The starting design was a 90-residue helical minibinder, modelled with its second and third helices lying against 7,8-dihydroneopterin aldolase from Psychrobacter.

Target sequence: MNSADKVIIKGLKVQAVIGVFDWERAIEQPLVIDVTMTTDITKAGKSDDIADAINYKEVCDDITLWCQQQQAKLIERLAEYIAQGILDKYQTSEVEVTVAKPTAIAEADAVAVQIVRSAS

Starting binder sequence: ESAKELYEKAKKAVLEGFKEAKLDTKKAEKFLKKLDKKDISISEKIKQLVLFMAASIISMEWQGKSEKDIEAMKAQLKEVEAILKEAEKQ

In silico complex, binder last:
Amino acid sequence: MNSADKVIIKGLKVQAVIGVFDWERAIEQPLVIDVTMTTDITKAGKSDDIADAINYKEVCDDITLWCQQQQAKLIERLAEYIAQGILDKYQTSEVEVTVAKPTAIAEADAVAVQIVRSAS
Amino acid sequence: ESAKELYEKAKKAVLEGFKEAKLDTKKAEKFLKKLDKKDISISEKIKQLVLFMAASIISMEWQGKSEKDIEAMKAQLKEVEAILKEAEKQ
Repeated sequence: MNSADKVIIKGLKVQAVIGVFDWERAIEQPLVIDVTMTTDITKAGKSDDIADAINYKEVCDDITLWCQQQQAKLIERLAEYIAQGILDKYQTSEVEVTVAKPTAIAEADAVAVQIVRSAS
Repeated sequence: ESAKELYEKAKKAVLEGFKEAKLDTKKAEKFLKKLDKKDISISEKIKQLVLFMAASIISMEWQGKSEKDIEAMKAQLKEVEAILKEAEKQ
């Protein structure tokens, strides 16, 4: 058993409504999502059976849908929503979520929040 | 030019940028109608137009829109910025 294994999604690009200002509610802005899911991958590694693995395609599709449905005001709220959704739906003991907003500050590449949440 | 005329000119530039860049104008038009009703100064309204266009340009770059379409938006942003500068003199 290897409790330190991780499934990682890096740089998932999503277009979504995000932000508190009226003008932000009128456009979709780019978000970049990183997710690290702590999960034991030993069984999938031995069986070579997709049924034994986290379906990371489905995870990416869910994240995209959740960002678009939420139309969140705060990236903090969106990060929390994504983390809880992953913990509720997938077999992972811990998830790290980073939500980056490239449009937040003109002089910066992005402003981001990063959270870690664990299954109860 | 009056502050009101400057604002109408800035709104036109925003919509022209969206049209030239082949972007849907419906959400932009809805935002402009809400902005018209806001109880803030004309220069503040034009500042919001600058922010709106700047974020739209970054979004276009992230989406991989053509350089031609991005440059069309940048040209209109430059005009809105010039209008803001003139509105701030009033």

All structures and outcomes here came from calculation, and no affinity was measured.

On binder helix 2, K27 and F31 met a target helix bearing D22, W23 and A26, while K34 and the loop residue K38 formed salt bridges with D22. Binder helix 3 gathered L51, F52 and A55 around target W23. Farther along it, I58 touched target T103, S59 and Q63 hydrogen-bonded to target Q15, and W62 covered a patch of strand and loop residues. Every edit below was made in the binder, starting from the current lead, the best design up to that point.

## Trial 1: K27F and I58S

K27 had rested on target A26, and I58 on target T103. Computed binding went down with K27F and I58S together, and the binder could no longer be placed reliably. Either edit could have been responsible.

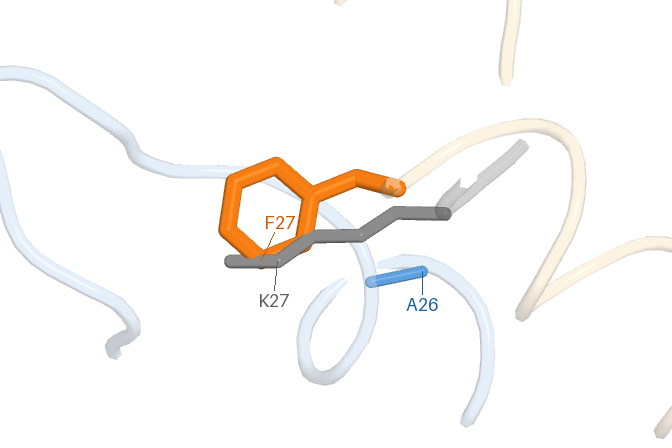
K27F beside target A26, with the old side chain gray, the new one orange and the target blue. Only one of the repeated predictions is pictured each time, with dashes for its possible hydrogen bonds; the text follows the consensus of the predictions, so the two can differ.

## Trial 2: E5K

E5K reversed a charge on helix 1, where E5 had no lasting contact with the target. Predicted binding was essentially unchanged. K5 also stayed clear of the target, and although binder Q63 lost its hydrogen bond to target Q15, this apparently cost little.

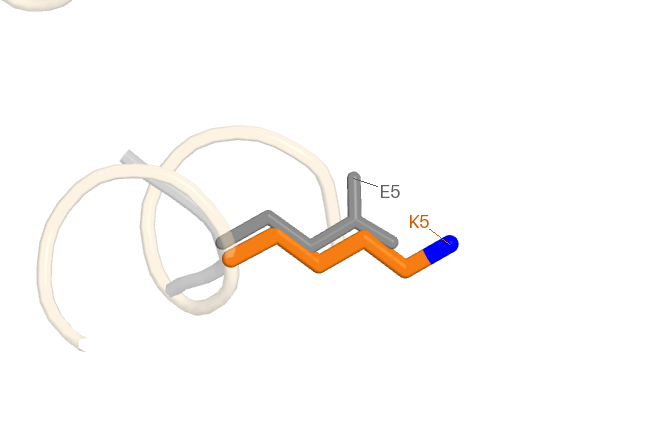
E5K, with no target residue near enough to draw.

## Trial 3: F31N

F31N replaced a ring that lay against target D22, W23 and A26 with a small amide. The calculation disfavored it and gave no dependable pose. Asparagine probably made a poor neighbor for W23 and A26, since a polar group gives up water when it meets a nonpolar surface.

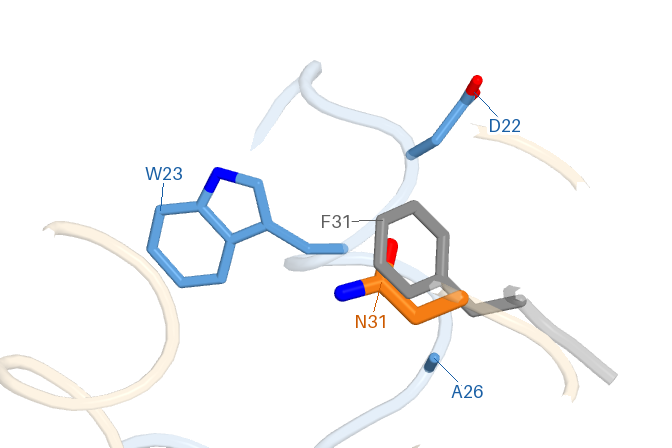
F31N with target D22, W23 and A26.

## Trial 4: K34R and Q48I

K34R altered a salt-bridge partner of target D22, and Q48I replaced a glutamine that grazed target W23. Expected affinity stayed about level. The binder shifted: I48 settled against W23, while R34 gave up the salt bridge and only brushed target A26. Binder F31 traded target D22 and A26 for I27, binder K27 left A26, and binder I58 reached target P30. These gains and losses may have cancelled.

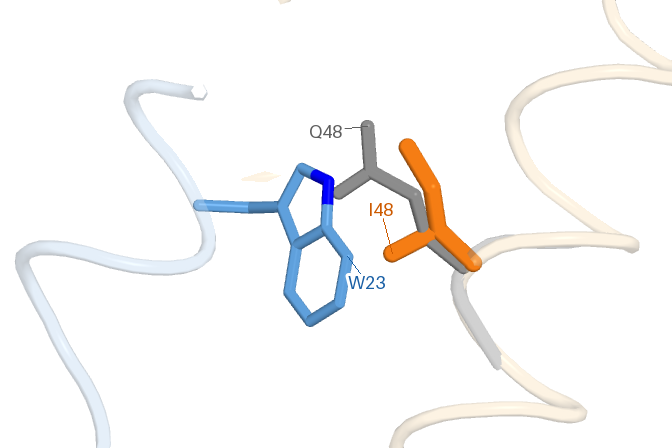
Q48I beside target W23, with the old binder superimposed on the new pose.

## Trial 5: F31L

F31L put a smaller nonpolar side chain where the ring had met target D22, W23 and A26. Computed binding held steady. L31 kept W23 and A26, and binder Q48 gained packing against W23 and a hydrogen bond to its backbone, though binder K27, S59 and Q63 each lost an interaction. An aromatic ring thus seemed dispensable here.

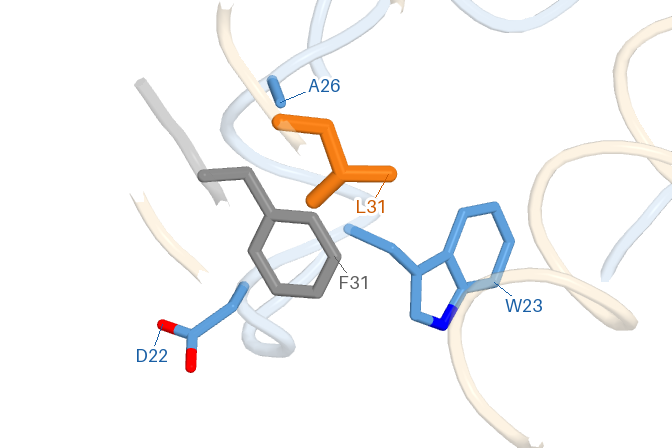
F31L with target D22, W23 and A26.

## Trial 6: K38Y and F52Y

K38 had paired with target D22, and F52 had covered target W23, A26 and I27. Changing both to tyrosine was predicted to impair binding. No clear placement emerged, perhaps because a salt bridge was removed, a hydroxyl entered a nonpolar patch, or both.

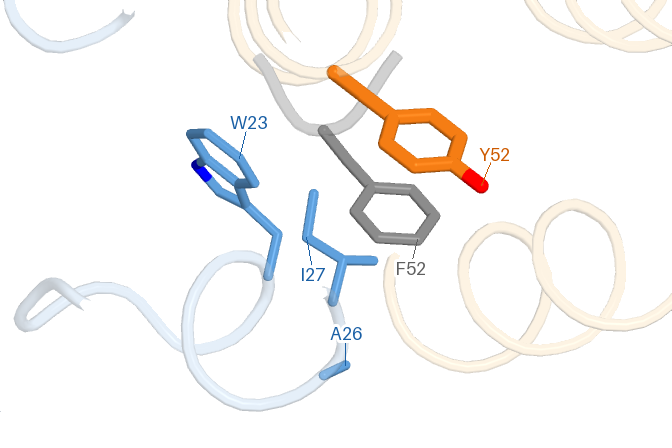
F52Y with target W23, A26 and I27.

## Trial 7: F52Q

F52Q exchanged the ring on target W23, A26 and I27 for a flexible polar chain. This was expected to reduce affinity, and the bound arrangement became uncertain. Those largely nonpolar residues probably offered little to satisfy a buried amide.

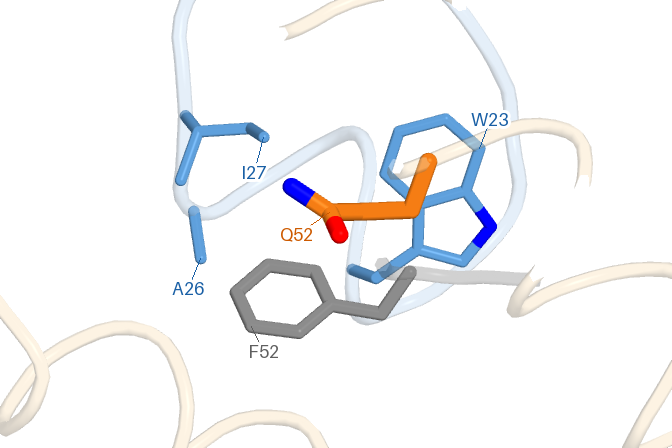
F52Q beside target W23, A26 and I27.

## Trial 8: K34R and A55M

K34R, at the salt bridge to target D22, was combined with A55M, which enlarged a residue tucked against target W23. Computed binding fell, leaving no trustworthy pose. Methionine may have overfilled a close fit, since K34R had been tolerated alongside Q48I, but A55M was never tested alone.

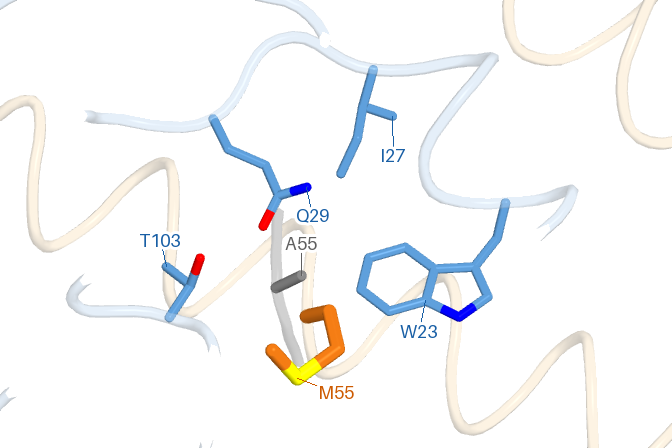
A55M among target W23, I27, Q29 and T103.

## Trial 9: K27S and W62E

K27S shortened the residue on target A26, and W62E replaced the indole spanning target K13, P30, V32 and P102. The pair was disfavored by the calculation, which could not position the binder with confidence. Glutamate could hardly cover the prolines and valine as tryptophan had, a plausible cause, though K27S may have contributed.

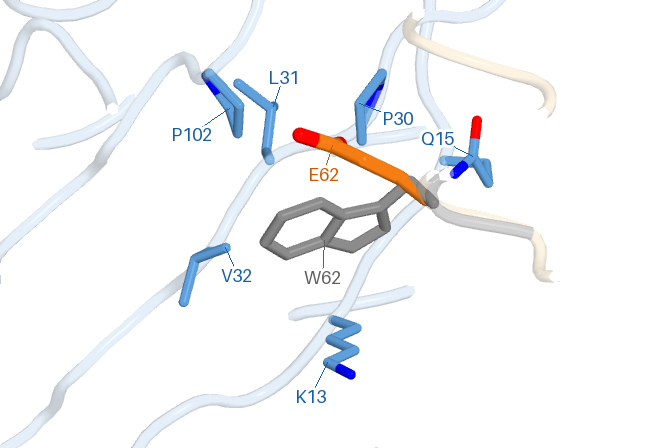
W62E, overlaid on the earlier pose, with target K13, Q15, P30, L31, V32 and P102.

## Trial 10: L51F

L51F introduced a ring where leucine touched target W23. It made little difference to predicted binding. F51 held the same contact, suggesting room for a larger nonpolar group but no reward for it.

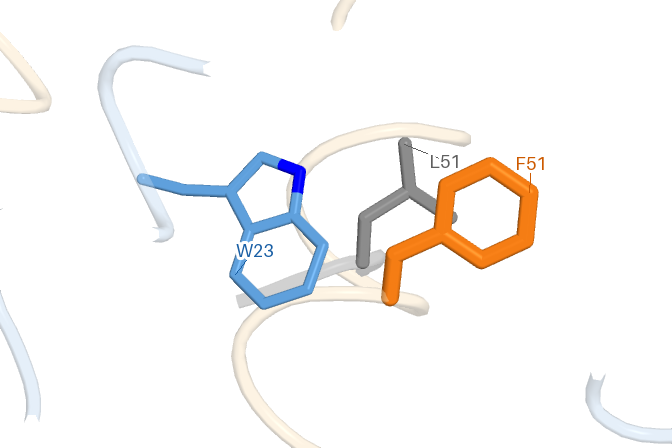
L51F beside target W23.

## Trial 11: F31A

F31A cut the side chain on target D22, W23 and A26 back to a methyl group. The calculation rated it about equal to the current lead. A31 retained only W23, but binder Q48 now hydrogen-bonded to W23 and leaned on target F21, possibly compensating for the missing ring. Asparagine's earlier difficulty therefore looked more a matter of polarity than of size.

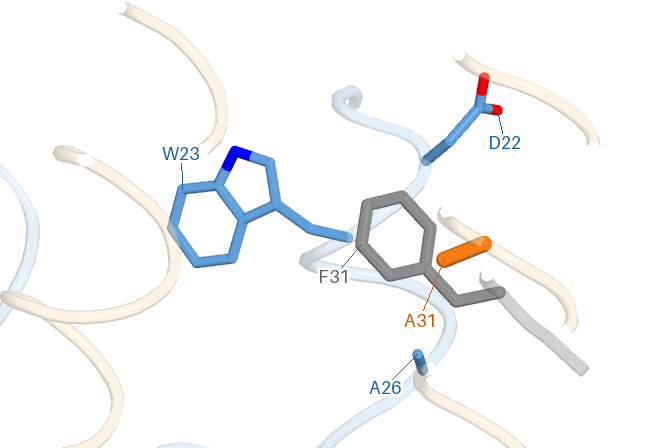
F31A with target D22, W23 and A26.

## Trial 12: F31H and F52W

F31H and F52W changed two rings that shared target W23 and A26, the first also touching D22 and the second I27. Together they were predicted to impair binding, and no reliable complex resulted. Histidine's polarity or tryptophan's bulk could each account for this.

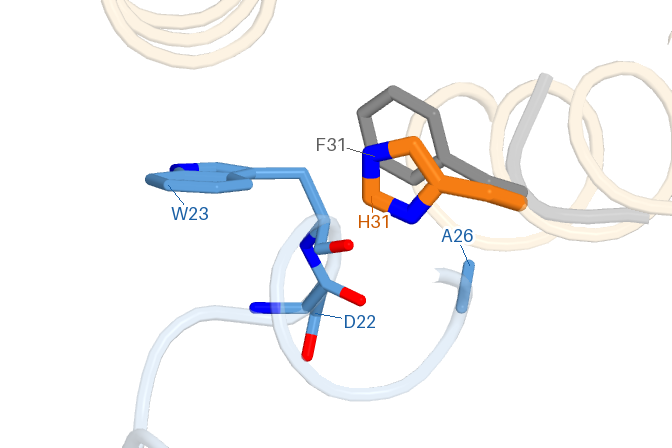
F31H beside target D22, W23 and A26.

## Trial 13: F52M

F52M replaced the ring on target W23, A26 and I27 with an unbranched nonpolar chain. Computed binding went up sharply, and this variant displaced the starting design as the current lead. M52 kept W23 and I27 but released A26, while binder F18 gained contact with I27 and binder Q48 with W23. Methionine's flexibility probably let these neighbors settle closer. Glutamine, also flexible, had been disfavored, so nonpolar character seemed necessary too.

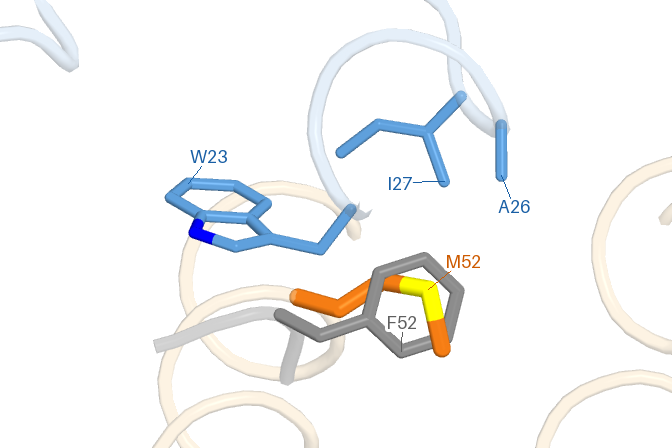
F52M with target W23, A26 and I27.

## Trial 14: I58A and S59N

I58A trimmed the residue on target T103, and S59N lengthened one that hydrogen-bonded to target Q15 and the E28 backbone. The pair was expected to enhance affinity, and both edits joined F52M in the current lead. A58 still touched T103, and N59 kept both hydrogen bonds while reaching target P30. Binder W62 added T103, although binder Q63 lost its hydrogen bond to Q15. Less bulk at 58 or more reach at 59 may have seated the helix better, but their effects were not separated.

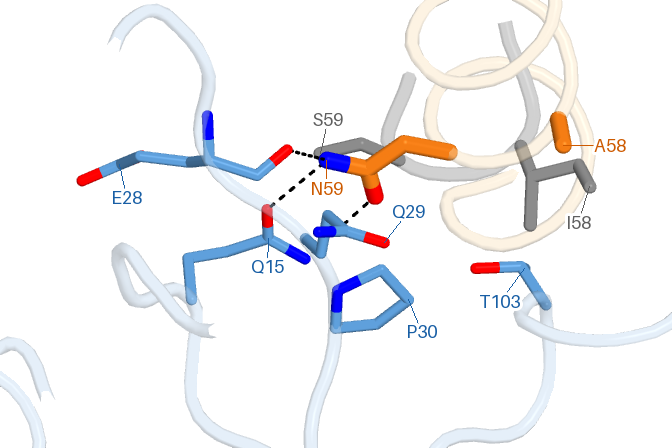
S59N and I58A with target Q15, E28, Q29, P30 and T103.

## Trial 15: F18W

F18W enlarged the helix 1 ring that now touched target I27. Predicted binding scarcely moved, and the edit was not kept. W18 met the same residue, so its extra surface apparently found no new partner.

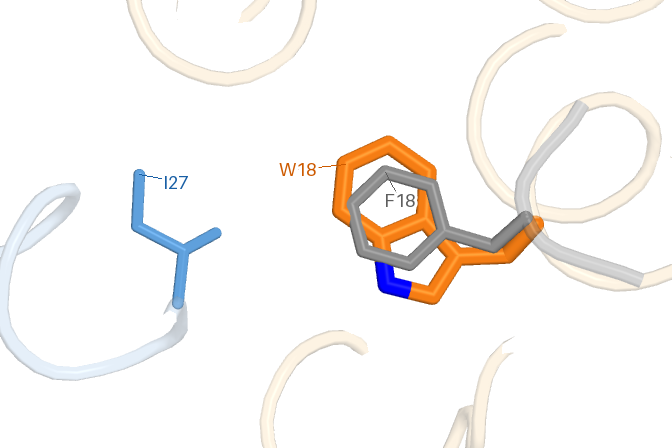
F18W beside target I27.

## Trial 16: A28V and F31D

A28V enlarged a residue that skimmed target A26, and F31D put a carboxylate where the ring had met target D22, W23 and A26. The calculation strongly disfavored the pair and found no convincing pose. Aspartate may have been repelled by D22 and costly to bury, although crowding by valine could not be excluded.

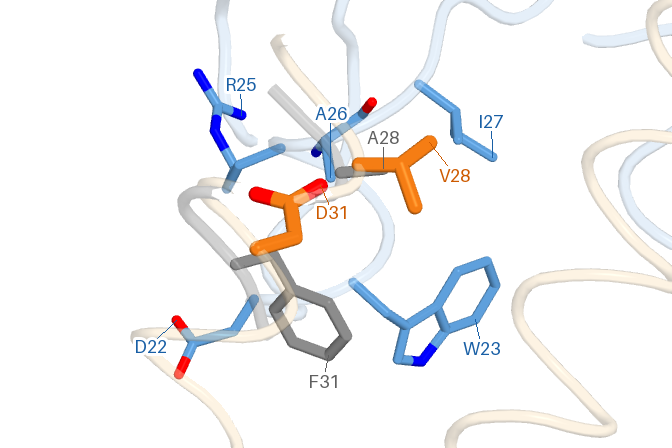
F31D and A28V, overlaid on the earlier pose, with target D22, W23, R25, A26 and I27.

## Trial 17: F31I and L51Y

F31I and L51Y changed two neighbors of target W23, of which F31 also touched target D22 and A26. Computed binding dropped steeply. Y51 stayed on W23, but I31 kept only A26, and binder Q48 lost its packing on W23. A loosened enclosure around that tryptophan was a likely cause, though neither edit could be singled out.

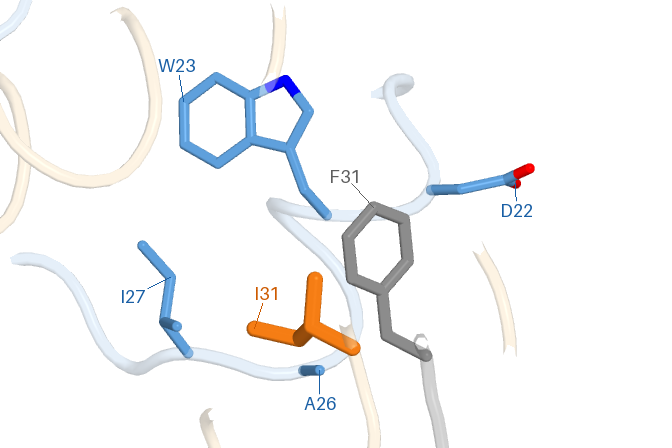
F31I with target D22, W23, A26 and I27.

## The final design and its lessons

The best design came from trial 14 and carried F52M, I58A and S59N. Its interface was modelled with confidence, and its predicted binding was far better than that of the starting design.

Final binder sequence: ESAKELYEKAKKAVLEGFKEAKLDTKKAEKFLKKLDKKDISISEKIKQLVLMMAASIANMEWQGKSEKDIEAMKAQLKEVEAILKEAEKQ

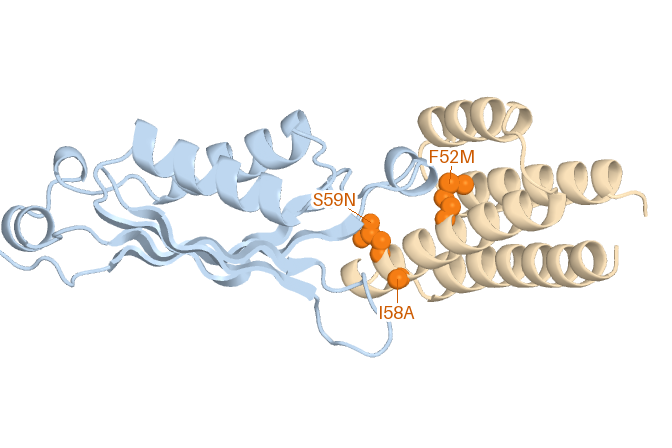
The final complex, with the target pale blue, the binder pale orange and side chains changed from the start as orange spheres.

The predictions favored a close, mostly nonpolar fit around target W23 and I27, supplied by binder F18, F31, Q48, L51, M52 and A55. Position 52 gave the clearest preference: flexible, nonpolar methionine over either phenylalanine or glutamine. In the starting design, position 31 accepted leucine or alanine and position 51 accepted phenylalanine. Nonpolar character was no guarantee, however, as F31I with L51Y was strongly disfavored in the later lead.

Around this core, the favored design kept binder K34 and K38 opposite target D22, although the K34 salt bridge appeared replaceable. It paired a small residue at 58 with a hydrogen-bonding asparagine at 59, facing target Q15 and the E28 backbone, and retained the broad ring of binder W62 over target K13, P30, V32, P102 and T103.

The calculations argued against polar side chains at binder positions 31 and 52. With less certainty, because the edits came in pairs, they also discouraged larger rings at 52, added bulk at 55, and the loss of K38 or W62.